# Side-chain recognition between a nanobody and a DUF86 protein

The target was a DUF86 domain-containing protein from Acetobacteraceae.

Target sequence: MGRRGTRERLEDIRAAAEDALAFAGELDEAAFAVLAETDRRTYRALKNALAEIGEAVKLLPPDLLGRHPGVDWRGWAGLRDLVSHQYFSLELPRLRPAVADELPFLLAAVRAELGDATHEA

Starting nanobody, numbered sequentially along the chain: QVQLVETGGGLVQPGGSLRLSCAASGFNINDRYMGWARQVPGKGLEWVSYIKTFFNIEYQDSVKGRFTISRDNAKSTVYLQMNSLKPEDTAVYYCATSEADDDDDFEPDSWGQGTQVTVSS

Folding the sequences together gives this model.
């Protein structure tokens, strides 16, 4: 098997972003902030999903990124390093806007590049 | 080429609120660090807040909990929501930007013209 293509990376990002929304997208600010204490399973799943997004975004071609200037690609690429932080659970309040506000922009861009115009969640 | 235009300043009573806007042109605001500094009468220029990515935001201690920086990538605009304003917040507020490197303090290389905020009875 050769190396992974851009399409496979986009599919990985879509799946991880949809997972992140499913895991934490309906949580209000207070519930999100204490997730590591109240639901460690979901916390670890969210952490992994964010790491997967960050890793895959780092491998996307620059021309693709340039087609979607409304996405904070630098921010998404940096999530791998953030989730590796020793005290990541303390960073959760900073990440609530990522899930609430930034994921829709990421998903719209990824779905457009994959050709998924129907927005089937 | 880089241009930053601040609006939203004015006269407000202590305890009041203002929202500053910074319209950026000539670059993609996701590719740079964006921030606010202020020139307090009789004192030097001091930083207020800056945003590196959607999850990496810093505030000067004296404004934490009262001021909120945000951005709207689609409008190429950075905001500073200023609540619970005090006479000590009276200053000319400048939007500023710097290159996005991984490790350094916010060291702006481009500045707006400034907008006056006056907090007085």
């Amino acid at each position: 098997m050769g190396r992974r293509g851009t399409r496979e990376r986009l599919e990985d990002i879509r799946a991880a972003a949809e997972d992140a929304l499913a895991f934490a997208g309906e949580l209000d600010e207070a519930a999100f902030a204490v997730l590591a204490e109240t639901d460690r399973r979901t916390y670890r799943a969210l952490k992994n999903a964010l790491a997967e997004i960050g890793e895959a975004v780092k491998l996307l071609p620059p021309d693709l990124l340039g087609r979607h200037p409304g996405v904070d690609w630098r921010g998404w690429a940096g999530l791998r390093d953030l989730v590796s932080h020793q005290y990541f659970s303390l960073e959760l309040p900073r990440l609530r806007p990522a899930v609430a506000d930034e994921l829709p922009f990421l998903l719209a861009a990824v779905r457009a590049e994959l050709g998924d115009a129907t927005h089937e969640a | 080429q880089v241009q930053l235009v601040e609006t939203g300043g004015g006269l407000v009573q202590p305890g009041g609120s203002l929202r500053l806007s910074c319209a950026a042109s000539g670059f993609n605001i996701n590719d740079r660090y964006m921030g606010w500094a202020r020139q307090v009468p009789g004192k030097g220029l001091e930083w207020v807040s800056y945003i590196k990515t959607f999850f990496n935001i810093e505030y000067q201690d004296s404004v934490k909990g009262r001021f909120t920086i945000s951005r709207d990538n689609a409008k190429s605009t950075v905001y500073l929501q200023m609540n619970s304003l005090k006479p000590e917040d009276t200053a000319v507020y400048y939007c500023a930007t710097s290159e996005a490197d991984d490790d350094d303090d916010f060291e702006p290389d481009s500045w707006g013209q400034g907008t006056q905020v006056t907090v007085s009875s």

Every structure and outcome here was predicted by computation, and no binding was measured.

## Round 1: F54K

The substitution F54K, in the nanobody's CDR2, scored far below the starting design. Phe54 had rested against the target's Asp72, Gly75, Trp76, Leu79, Ala98 and Glu102, with its backbone hydrogen-bonded to Asp72. With lysine, the complex could not be modelled reliably. Despite the acids nearby, this largely nonpolar site probably could not accommodate a charged amine. Phe54 stayed.

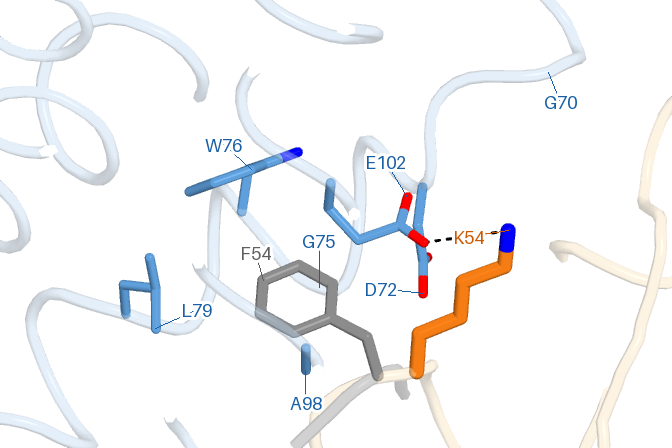
F54K is shown among target residues including Asp72, Trp76 and Glu102, with the old side chain gray, the new one orange and the target's residues blue. Here and below, any dashes link polar atoms that lie close in one sampled model; the text follows the consensus of the predictions, so the two can differ.

## Round 2: F55W

At the next CDR2 position, F55W came out ahead in the prediction. Phe55 had lain against the target's Gly75, Gly78, Leu79, Leu82 and Leu95. Tryptophan kept those contacts, hydrogen-bonded to the backbone of Gly75 and used its own backbone to bond with Arg94. Neighbouring Phe54 exchanged target Leu79 for Val99.

Glycines leave a helix's backbone accessible, and an indole can both cover such a surface and donate a hydrogen bond to it, a likely source of the gain. This variant became the working design.

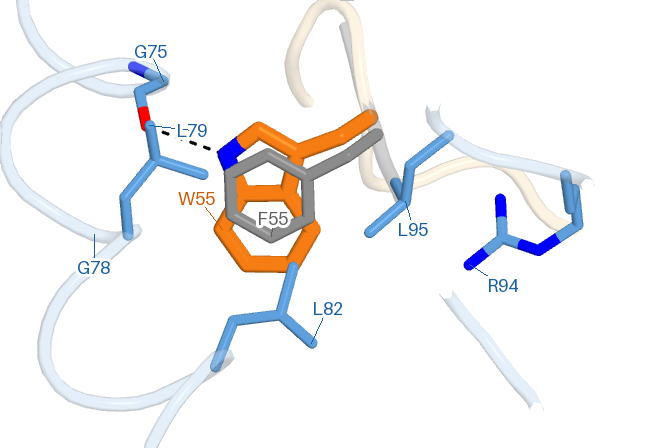
F55W is shown with target Gly75, Gly78, Leu79, Leu82, Arg94 and Leu95.

## Round 3: F54A

F54A was predicted to be very harmful. Alanine preserved the backbone bond to target Asp72, but of the surface the ring had covered it reached only Glu102. The binder's Trp55 picked up target Trp76, Ala98 and Val99, while losing Gly78 and its bond to Gly75. Tryptophan had apparently slid toward the vacancy, so removing one ring disturbed two positions. The working design was unchanged.

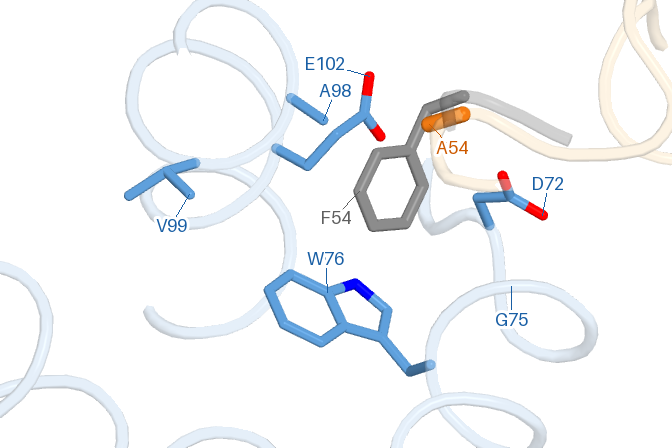
F54A is shown with target residues including Asp72, Trp76, Ala98 and Glu102.

## Round 4: F54Y

The predicted effect of F54Y was strongly negative. Tyrosine reproduced phenylalanine's contacts except for target Val99, and the binder's Asn30 lost a bond to the backbone of target Gly70. These small differences did not explain so large a drop. The added hydroxyl may have been crowded, or buried without a partner. Phenylalanine was retained.

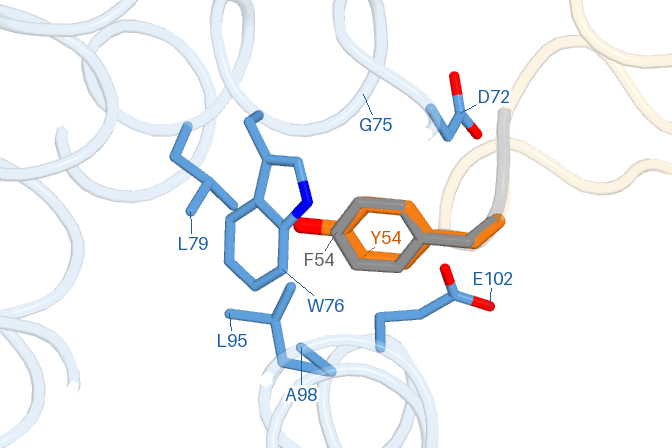
F54Y is shown with target residues including Trp76, Leu79, Leu95 and Ala98.

## Round 5: F54M

F54M scored about level with the working design. Methionine held the backbone bond to target Asp72 and, like phenylalanine, touched Asp72, Gly75, Trp76, Ala98 and Glu102. It too missed Val99, making that loss an unlikely explanation for tyrosine's result. A long, flexible, nonpolar side chain could seemingly stand in for the ring. With no advantage, it was not adopted.

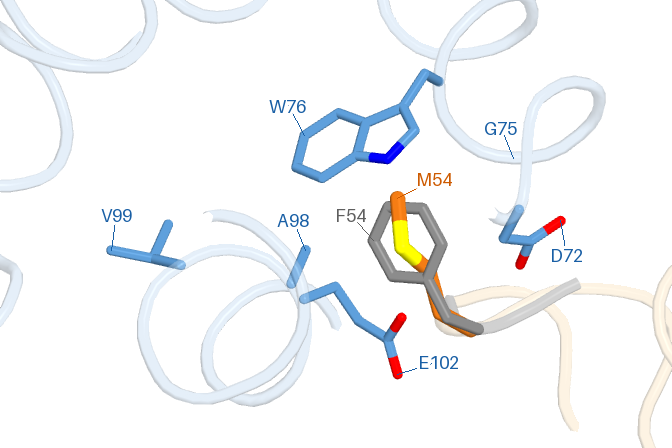
F54M is shown with target Asp72, Gly75, Trp76, Ala98, Val99 and Glu102.

## Round 6: N30D

In CDR1, N30D came out far behind in the prediction. Asn30 had hydrogen-bonded to the backbone of target Pro69 and Gly70, touched Asp72 and made a backbone bond to Arg74. Aspartate merely grazed Pro69 and Val71, and the binder's Lys52 also lost its backbone bond to Arg74.

Although nearly the same shape as asparagine, a carboxylate cannot donate hydrogen bonds. It was probably repelled by the loop's carbonyl oxygens and by Asp72, and the substitution was dropped.

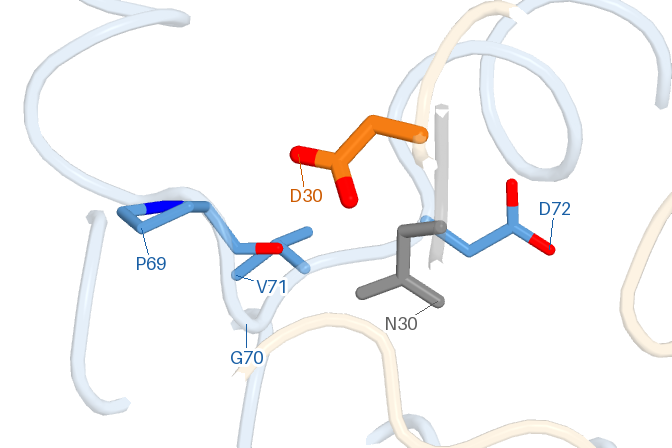
N30D is shown beside target Pro69, Gly70, Val71 and Asp72.

## Round 7: I57F

I57F, in CDR2, was predicted to be helpful. Ile57 had made no consistent contact with the target, whereas Phe57 lay against Arg94 and hydrogen-bonded to it through the backbone. The binder's Glu58 also gained a salt bridge to that arginine, although Asn28 and Asn30 gave up some contacts with the target's loop.

Aromatic rings pair well with arginine's flat, charged group, and this one may have steadied Arg94 for its other partners. Phe57 joined Trp55 in the working design.

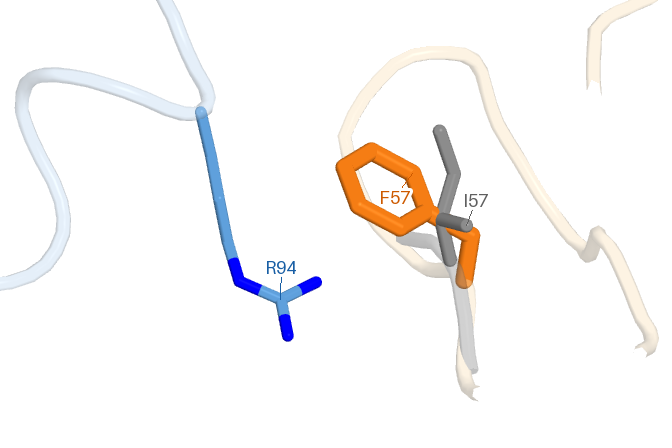
I57F is shown next to target Arg94.

## Round 8: A100E

The CDR3 substitution A100E scored below the working design. Ala100 had only brushed target Arg74, while glutamate settled against it and formed a salt bridge. The contacts therefore did not account for the result. Possibly the cost of stripping water from both charges, or of adding another acid to an already acidic CDR3, outweighed the pairing. Alanine stayed.

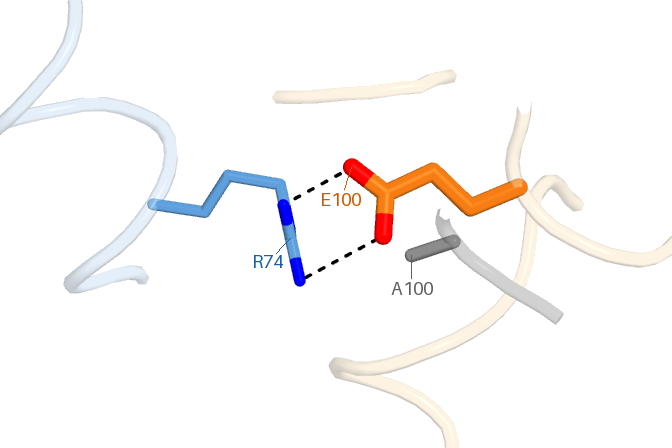
A100E is shown next to target Arg74.

## Round 9: F54K

Repeated with Trp55 and Phe57 present, F54K had a strongly negative predicted effect. Where Phe54 had sat among target Asp72, Gly75, Trp76, Ala98 and Glu102, lysine again yielded no trustworthy model of the complex. The gains nearby evidently could not compensate for a charge at this site, and the variant was set aside.

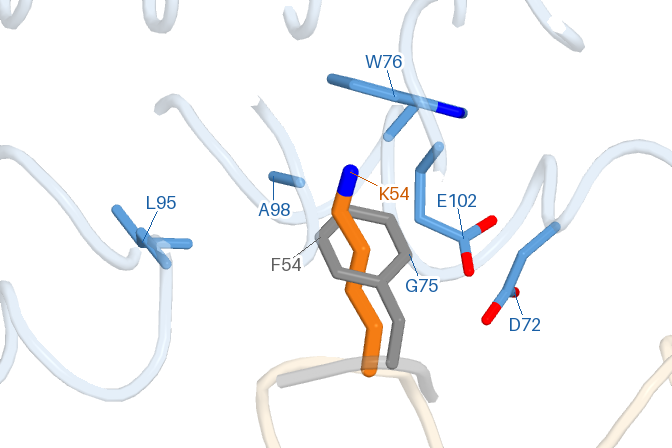
The F54K variant is laid onto the earlier design's pose, with target residues including Asp72, Trp76, Ala98 and Glu102.

## Round 10: T53R

T53R, in CDR2, was predicted to be very harmful. Arginine touched target Arg74 and Gly75 as threonine had, but brought its positive charge close to that of Arg74. Farther along the binder, Phe57 no longer lay against target Arg94, and the Glu58 salt bridge disappeared. Repulsion and extra bulk plausibly displaced CDR2, which small CDR1 gains did not offset. Thr53 was kept.

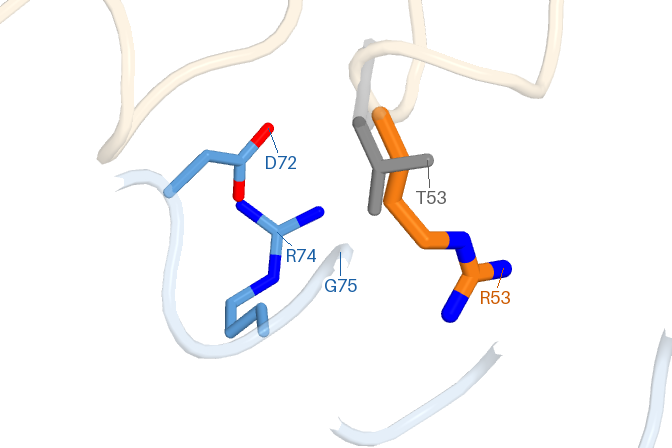
T53R is shown with target Asp72, Arg74 and Gly75.

## Round 11: N56K

Another CDR2 substitution, N56K, came out behind in the prediction. Asparagine and lysine each made only glancing contact with target Arg94, and the one difference was an added contact between binder Asn30 and target Asp72. The contacts gave no clear cause, though a positive charge near Arg94 or an altered loop shape could have contributed. The working design kept Asn56.

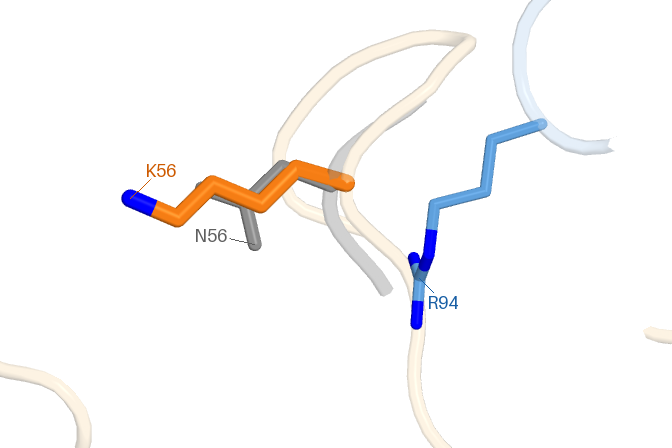
N56K is shown near target Arg94.

## Round 12: W55F

The reversion W55F scored below the working design. Phenylalanine covered the same target glycines and leucines as tryptophan and kept the backbone bond to Arg94, but lost the hydrogen bond to the backbone of Gly75. This supported the inference from round 2 that the indole's NH, perhaps with its broader face, gave tryptophan the advantage. Trp55 remained.

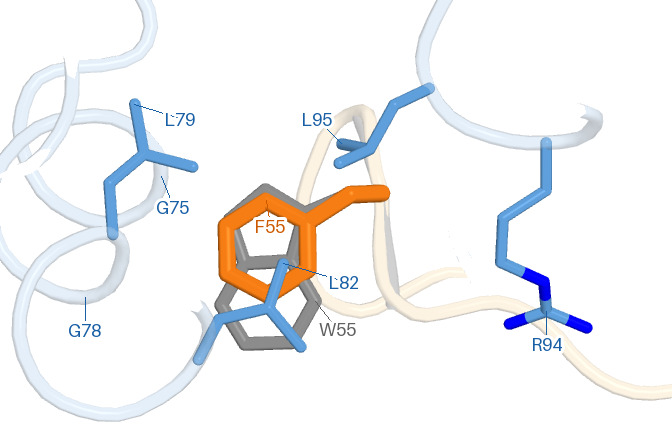
W55F is shown with target Gly75, Gly78, Leu79, Leu82, Arg94 and Leu95.

## Round 13: F54L

The predicted effect of F54L was negative, though milder than that of alanine, tyrosine or lysine. Leucine retained the backbone bond to target Asp72 and the contacts with Asp72, Gly75, Trp76 and Glu102, but no longer reached Ala98. The binder's CDR1 contacts also shifted. Nonpolar character alone seemed insufficient, since short, branched leucine apparently filled the site less well than phenylalanine or methionine. It was not carried forward.

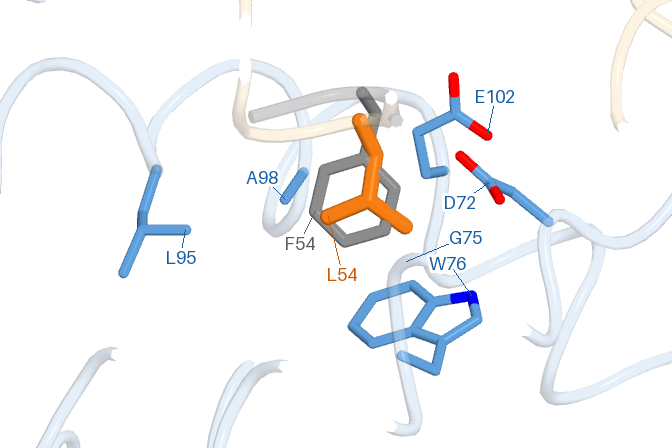
F54L is shown with target residues including Gly75, Trp76, Ala98 and Glu102.

## Round 14: N30Y

N30Y scored above the working design. By this stage Asn30 was hydrogen-bonded to the backbone of target Pro69 and Val71. Tyrosine gave up those bonds and spread across Gly70, Val71 and Asp72, keeping the backbone bond to Arg74. The binder's Asn28 regained a bond to the backbone of Pro69, and its Tyr33 met Arg74.

Broad contact from an uncharged ring apparently more than replaced the amide's bonds, suggesting that aspartate's charge had been its main liability. Tyr30 entered the working design.

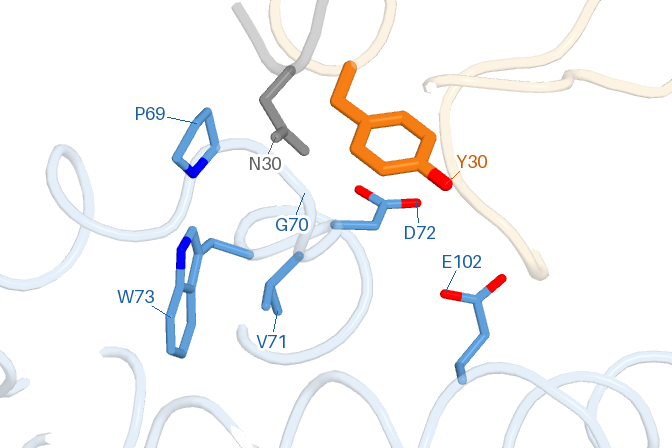
N30Y is shown with target residues including Pro69, Gly70, Val71 and Asp72.

## Round 15: F106I

F106I, in CDR3, was predicted to be harmless but no help. Neither side chain made lasting contact with the target, consistent with a position outside the interface. Phe106 was left in place.

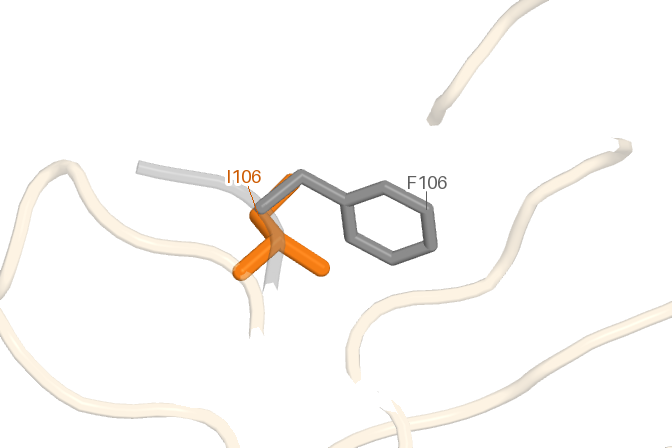
F106I is shown with no target residue close enough to be drawn.

## The final design

The best design carried N30Y, F55W and I57F. It scored far above the starting nanobody, and its interface was predicted with confidence.

Final sequence: QVQLVETGGGLVQPGGSLRLSCAASGFNIYDRYMGWARQVPGKGLEWVSYIKTFWNFEYQDSVKGRFTISRDNAKSTVYLQMNSLKPEDTAVYYCATSEADDDDDFEPDSWGQGTQVTVSS

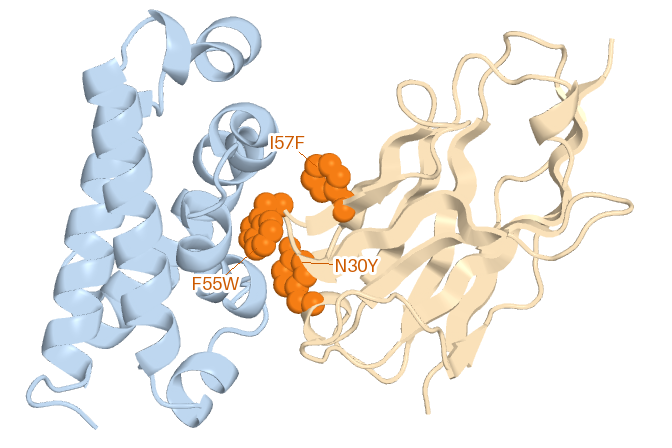
The whole final complex is shown with the target pale blue, the binder pale orange and the side chains that differ from the start as orange spheres.

## What the target wants from a binder

The predictions favored an interface carried by CDR2. Binder position 54 needed a long or broad nonpolar side chain spanning target Gly75, Trp76 and Ala98, with phenylalanine and methionine comparable. Position 55 favored tryptophan, covering the glycine and leucine patch while bonding to the Gly75 backbone.

Around this core, the predictions favored phenylalanine at binder position 57 against target Arg94, and tyrosine at 30 over the target's Gly70 to Asp72 loop. Salt bridges from binder Glu58 to target Arg94 and from framework Arg71 to target Asp72 completed the model, though neither was tested directly.

At position 54, the predictions argued against lysine, alanine, tyrosine and, less strongly, leucine. They also disfavored aspartate at 30, arginine at 53, lysine at 56 and glutamate at 100. Every charge introduced was predicted to be harmful, even one that formed a salt bridge, while every gain came from a well-placed aromatic side chain.